Q: The target is a class I SAM-dependent methyltransferase from an unclassified Bradyrhizobium, possibly just one domain of it, and the binder is a 79-residue minibinder.

Target sequence: MPSPDSAFDIVYCQLGLQFFADRPAALREMRRVLCSRGRLVLMVWCGIDRSPGFESLAKILERHIGPAAATIMRAPFGLADADELSRLVAAANFQDITVQRRVGAIEFPSVERFVSSYVAGSPLASHVSQASDAARQRLISDTNAALEPYVDSRGLSFPIAAHLLTATV

Starting design: RVLFVSFVGGKIILVEVPAEDLSVEELEELYEDILEYLEESDDPDLREIGEAMRNEPLPELNSPRKFKVNGFPVIIRVV

Predicted starting complex, target first:
Amino acid sequence: MPSPDSAFDIVYCQLGLQFFADRPAALREMRRVLCSRGRLVLMVWCGIDRSPGFESLAKILERHIGPAAATIMRAPFGLADADELSRLVAAANFQDITVQRRVGAIEFPSVERFVSSYVAGSPLASHVSQASDAARQRLISDTNAALEPYVDSRGLSFPIAAHLLTATV
Amino acid sequence: RVLFVSFVGGKIILVEVPAEDLSVEELEELYEDILEYLEESDDPDLREIGEAMRNEPLPELNSPRKFKVNGFPVIIRVV
């Protein structure tokens, strides 16, 4: 990072740490830019099993598009263990580490809008565009069927959970 | 001073806010307000950055952008 040492009182990283190739190095950089007694705030998603919409979509992507597409959908949930997250942060010499769970909801007007948003606006787009029309249609129809319990007159709503970690320098 | 860090598509987005003593709840609210500002901006580069921070492709940004959200001055960089 191009930021100077000890420049910030708070570093906030929401839904990002799981994507760093070298997570220890990323945490060392966050510590470097924090002043003494500075605070780190991280948020990463809990396991994909805590989010029925994404878990169903990953399984259906594997069935109809392929295992590479499923891996892409699962990747944001790859740092899901609270103890692992805590150990990574402790190894970067942060102290006063606490982790709490936050529960929210993913909301869309329809299942089709949910699928299209994640297919069109993510790394999945190339995998899905290369699939047959029949596979894309089954992706939508199977996801509609799987998520029907989460649909009411207001649209689609299913839970998602995240770990919120705080720590100090 | 607060630094918001996002990682999208192999690039890092840095948002600096010269605020102090924010609670976690205040940080979450400010972050969401910043995203909403970006997504609704007349500047197409800022709209693309806001979409990228919600997991969309990232534009090139040759220099920092500066603006205000709810009276907070904000600086955003793509690294």

How does this design sit on the target?

A: Every structure and binding outcome here is computed, not measured. The binder's first strand pairs with a target strand, with backbone hydrogen bonds running from binder R1, L3 and V5 to target D9, I10 and Y12. On one face of this shared sheet, binder L3, F7, I12 and L14 meet a largely hydrophobic patch that includes target M1, F8, V11 and F20. On the other, the binder's first helix lays L27, E28 and Y31 around target Y12.

Q: The starting design is the first parent sequence, meaning the best so far. What do the mutations V2->F and E56->L do to it?

A: Computed binding goes down. Binder position 2, in the first strand, touches target I10 with either side chain, so the ring finds no new partner. Loop residue L56 rests on target S117, and binder P57 reaches target G121. However, binder L27 loses target Y12, and binder R1 loses its hydrogen bond to the backbone of target A7. The ring may crowd the neighbouring helix, though neither mutation is tested alone.

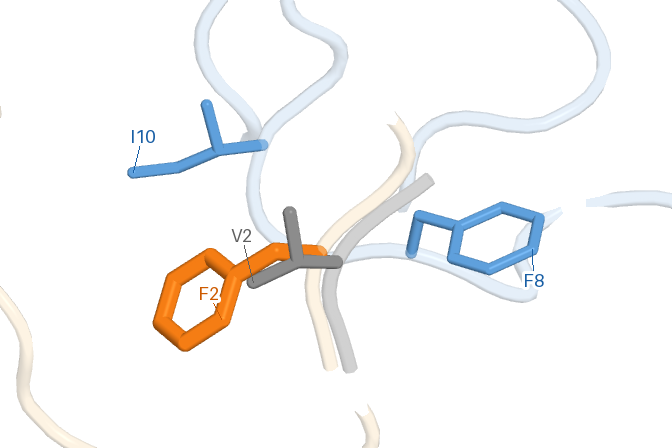
V2->F beside target F8 and I10, with the old side chain gray, the new one orange and target residues blue. These views use one predicted model apiece and draw its polar contacts as dashes; the text goes by what most predictions agree on, which may be fewer bonds.

Q: How about V2->G, L14->M and L27->G together?

A: Computed binding drops steeply, and the binder can no longer be placed reliably. In the parent sequence, V2 and L27 both cover target I10, L27 also meets target Y12, and L14 in the second strand lies against target M1 and P2. The glycines strip away hydrophobic surface and tend to destabilize strands and helices, which probably matters more than the conservative methionine swap.

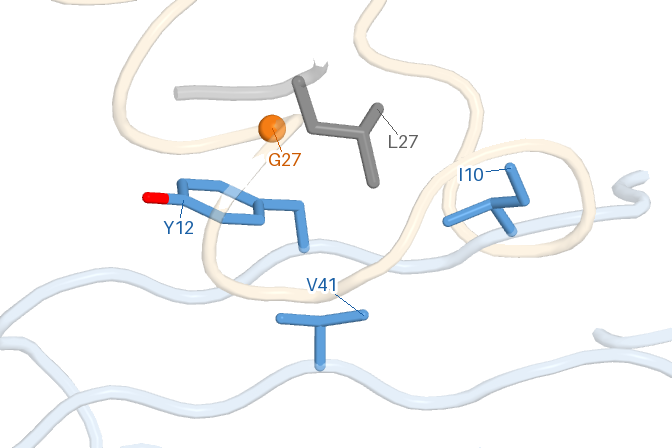
L27->G, laid onto the earlier design's pose, with target I10, Y12 and V41.

Q: What happens with R1->K and L27->S?

A: This trial sends computed binding down. At the binder's tip, K1 keeps the backbone pairing and the contact with target F8, but not the hydrogen bond to target A7. S27 still touches target Y12 but gives up I10. Nearby, binder L22 loses its backbone hydrogen bond to target R39, and binder V24 leaves target L164. A small polar serine seems a poor substitute for leucine on this greasy surface.

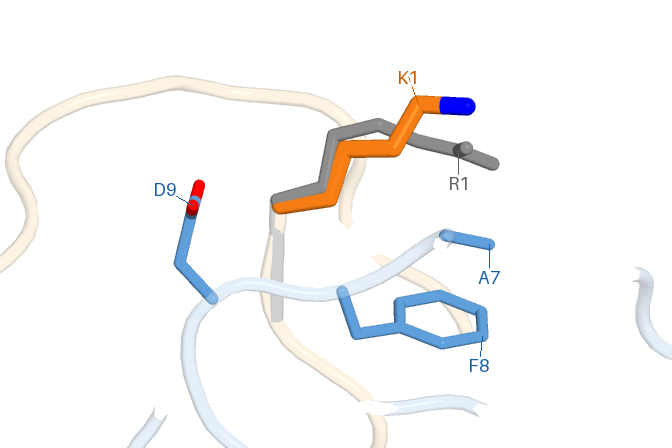
R1->K with target A7, F8 and D9.

Q: And L22->Y with V79->F?

A: Down goes computed binding for this pair. Loop position 22 bonds to target R39 through its backbone, so tyrosine keeps that link and adds nothing. At the end of the binder's last strand, F79 touches target M1 as well as P2, but binder L14 loses P2, and the bond from binder R1 to target A7 disappears. The ring may simply be displacing an existing contact.

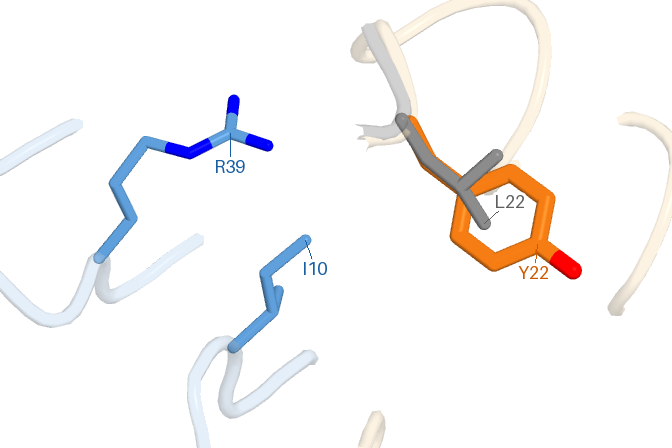
L22->Y with target I10 and R39.

Q: What do S23->T and E28->L give?

A: Computed binding goes up, and this variant becomes the parent sequence. In the first helix, binder E28 lay against target Y12 and formed a salt bridge with target R102. L28 gives up the bridge, keeps Y12 and adds target M43, while binder L27 takes over target V41 from binder V24. Loop position 23 has no lasting contact either way. Hydrophobic packing at 28 plausibly outweighs the lost charge pair, although T23 could help indirectly.

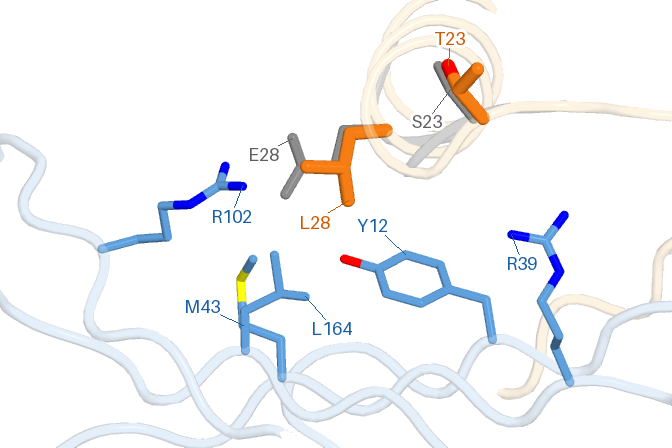
E28->L and S23->T with target Y12, R39, M43, R102 and L164.

Q: How do V2->L and L3->Y fare?

A: They bring a large fall in computed binding. Binder L2 touches target I10 just as valine did. Y3 keeps leucine's backbone pairing and its contacts with target F8 and V11, adds target M1 and V33, and hydrogen bonds to target S3. Only the link from binder R1 to target A7 is lost, so the contacts don't explain the fall. Tyrosine may be too bulky here, or leucine may suit the strand less than valine.

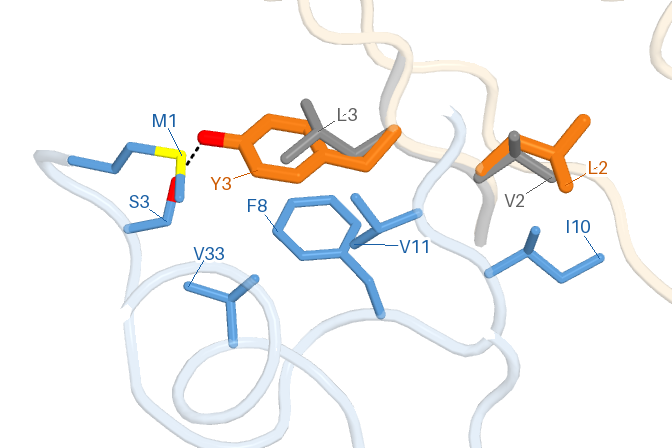
L3->Y and V2->L with target M1, S3, F8, I10, V11 and V33.

Q: What about R1->M and V5->Y?

A: Computed binding holds about level, so the parent sequence stays. Methionine at binder position 1 keeps the backbone bonds and target F8 but drops target A7. In the first strand, binder V5 touched target C13, and Y5 also reaches target M1, F20 and M30. Meanwhile binder I12 loses target F20, and binder E20 comes near the like-charged target D9. The gains and costs may cancel.

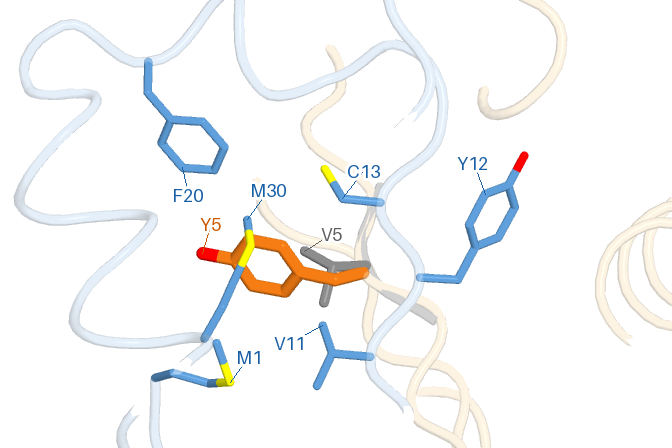
V5->Y with target M1, V11, Y12, C13, F20 and M30.

Q: Suppose the mutations are V5->G and L22->Y.

A: Then computed binding goes down sharply. Binder G5 makes backbone hydrogen bonds to target Y12 and Q14, but has no side chain to meet C13. Y22 keeps its backbone link to target R39, which gains a salt bridge from binder D21. Binder L27 loses target Y12 and V41, and binder R1 loses target A7. Since L22->Y also appeared in a milder decline, glycine is the likelier cause of the extra damage, perhaps by leaving a cavity and loosening the strand.

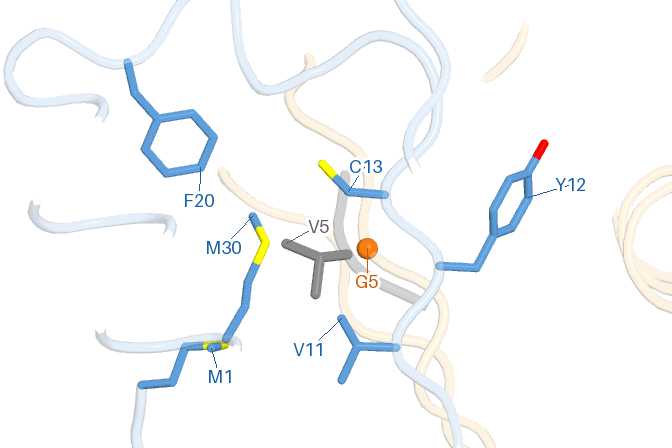
V5->G with target M1, V11, Y12, C13, F20 and M30.

Q: Where do E25->Q and N55->L leave things?

A: Computed binding is essentially unchanged, and neither mutation is kept. In the parent sequence, helix residue E25 forms a salt bridge with target R102, which neutral Q25 only grazes. Loop residue N55 brushed target S117 and Y118, whereas L55 settles against Y118, and binder E56 now meets target F19. Either these peripheral contacts matter little or the changes offset each other.

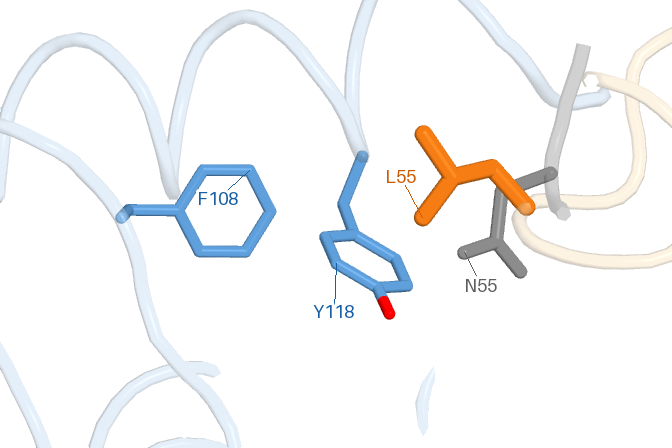
N55->L with target F108 and Y118.

Q: What is the result of V5->I and F7->P?

A: Up goes computed binding, and both mutations enter the parent sequence. Binder I5 keeps the backbone pairing with target Y12 and trades C13 for target M1, V11 and M30. Isoleucine favors strands as valine does, and its extra carbon seems to fill this hydrophobic pocket without tyrosine's bulk. Further along the strand, P7 retains phenylalanine's contacts with target G16 and F20 but loses F19. Proline may stiffen the approach to the turn, though the credit can't be divided.

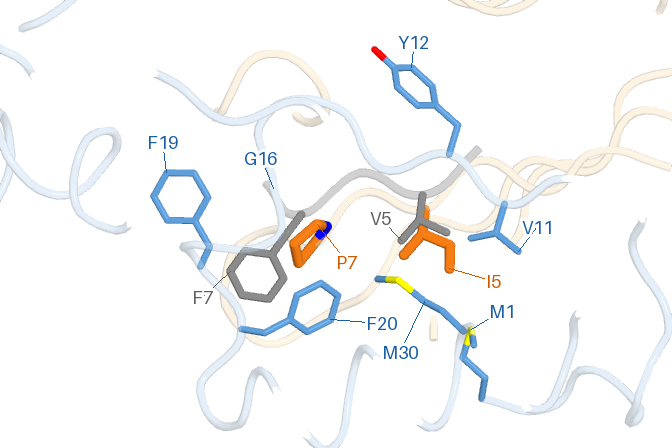
V5->I and F7->P with target M1, V11, Y12, G16, F19, F20 and M30.

Q: How does the design respond to L14->N and L27->T?

A: Its computed binding goes down. Binder L14 rested on target M1 and P2, which N14 only skims. Likewise, L27 covered target I10, Y12 and V41, whereas T27 merely brushes I10 and Y12, leaving V41 to binder V24. Both mutations put a more polar group against hydrophobic surface, so either could be responsible.

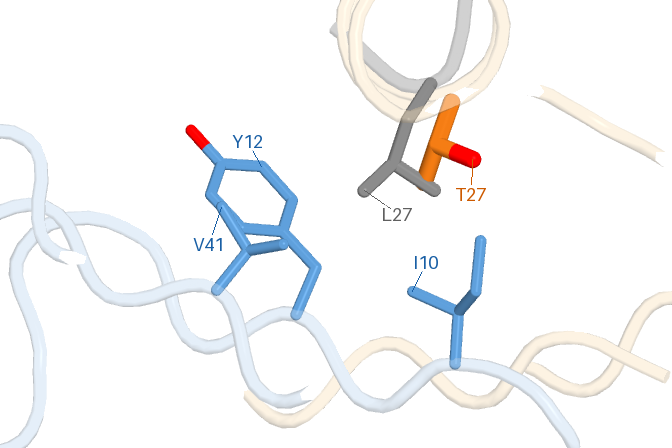
L27->T with target I10, Y12 and V41.

Q: What comes of R1->G, I34->T and N55->K?

A: Computed binding rises, making this the new parent sequence. Binder G1 loses arginine's contacts with target A7 and F8 but keeps the backbone bonds to D9 and I10. Helix position 34 has no stable contact before or after, and K55 loses asparagine's faint touch on target F19. The binder also sits somewhat differently, and its L28 leaves target M43. These losses don't account for the gain, but they suggest that arginine's link to A7 is dispensable.

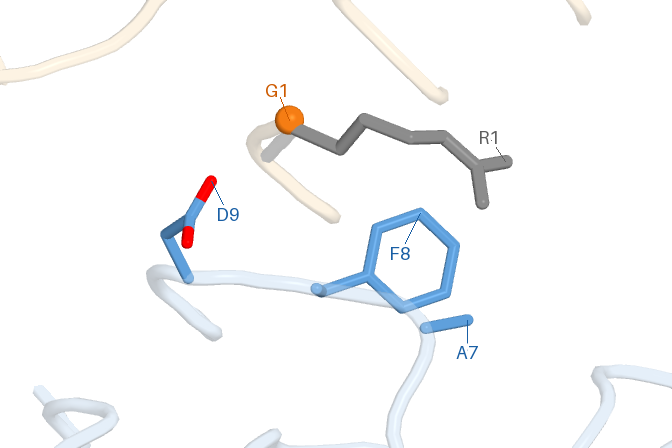
R1->G with target A7, F8 and D9.

Q: And E16->L with L28->F?

A: Computed binding goes down a long way, and no dependable placement of the binder emerges. In the parent sequence, E16 in the second strand lies against target F8, and L28 against target Y12. Both replacements are hydrophobic, but that is apparently not enough. A rigid ring may not fit at 28, or the binder may need glutamate at 16.

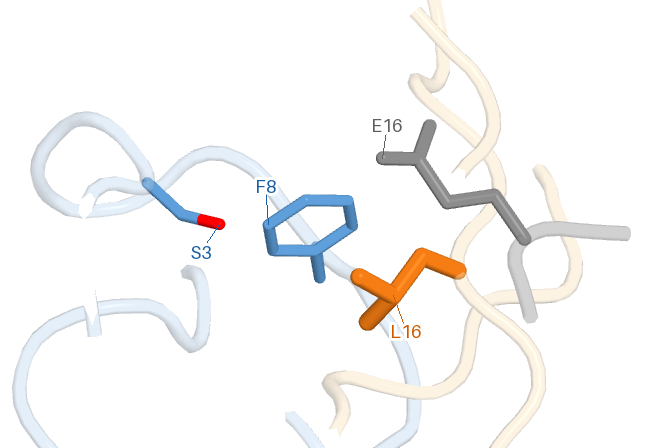
E16->L with target S3 and F8.

Q: What do K55->F, E56->G and V79->Q do?

A: They leave computed binding roughly where it was, so the parent sequence stands. Binder F55 reaches target Y118, where lysine had no regular partner. E56 grazed target L15 and F19, and G56 grazes G121 instead. Q79 touches target P2 as valine did, while binder L14 loses P2 as the binder resettles. As with leucine at 55, reaching Y118 comes with no net benefit.

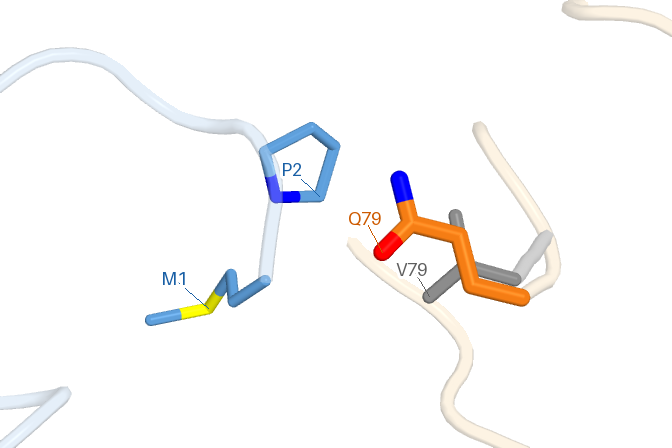
V79->Q with target M1 and P2.

Q: How about L27->V, K55->F and I76->V?

A: The trial ends with computed binding down. Binder V27 keeps target I10 and Y12 but falls short of V41. F55 meets target F108 and Y118, and position 76 in the last strand stays clear of the target. The binder repositions, with its V24 gaining target V41 and T166, its L28 gaining L164, and its L14 losing P2. Shorter and less suited to helices than leucine, V27 is a plausible cause, in line with the other replacements there.

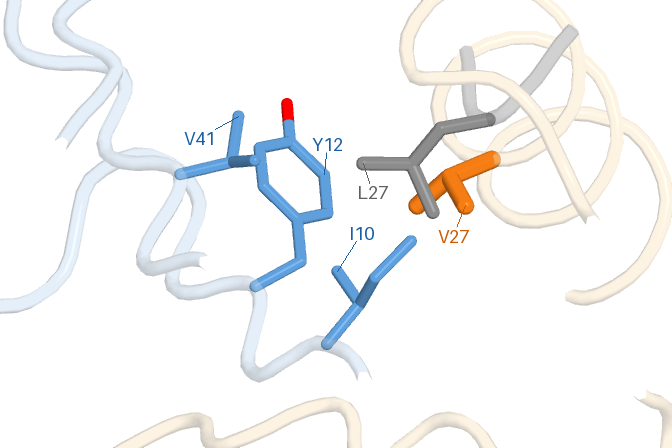
L27->V with target I10, Y12 and V41.

Q: Which design is best overall?

A: The one carrying R1->G, V5->I, F7->P, S23->T, E28->L, I34->T and N55->K. Its computed binding is far above that of the start, and its interface is predicted with confidence.

Final design: GVLFISPVGGKIILVEVPAEDLTVEELLELYEDTLEYLEESDDPDLREIGEAMRKEPLPELNSPRKFKVNGFPVIIRVV

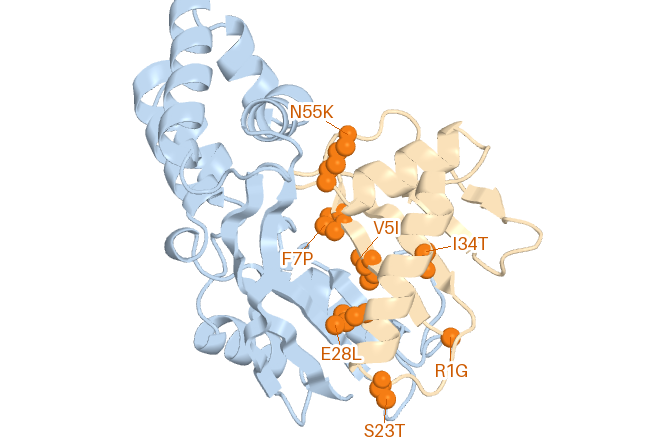
The whole final complex, with the target pale blue, the binder pale orange and side chains that differ from the start as orange spheres.

Q: So what does this target want from a binder?

A: The predictions favor a strand paired with target D9, I10 and Y12, with medium-sized hydrophobic side chains on both faces. On one face, binder L3 and I5 fit against target V11 and its surroundings, P7 and I12 cover target F20, and L14 covers target M1 and P2. On the other, binder V2, F4, L27, L28 and Y31 enclose target I10 and Y12, with L27 also reaching V41. Binder position 1 appears to need only its backbone, and hydrophobic additions at 55 show no clear benefit.

The predictions argue against glycine at binder positions 2 and 5, anything smaller or more polar at 27, and aromatic rings at 2, 3, 22 or 28, although each was tested only alongside other mutations. They favor side chains that fit the shared sheet over those that merely touch more of the target.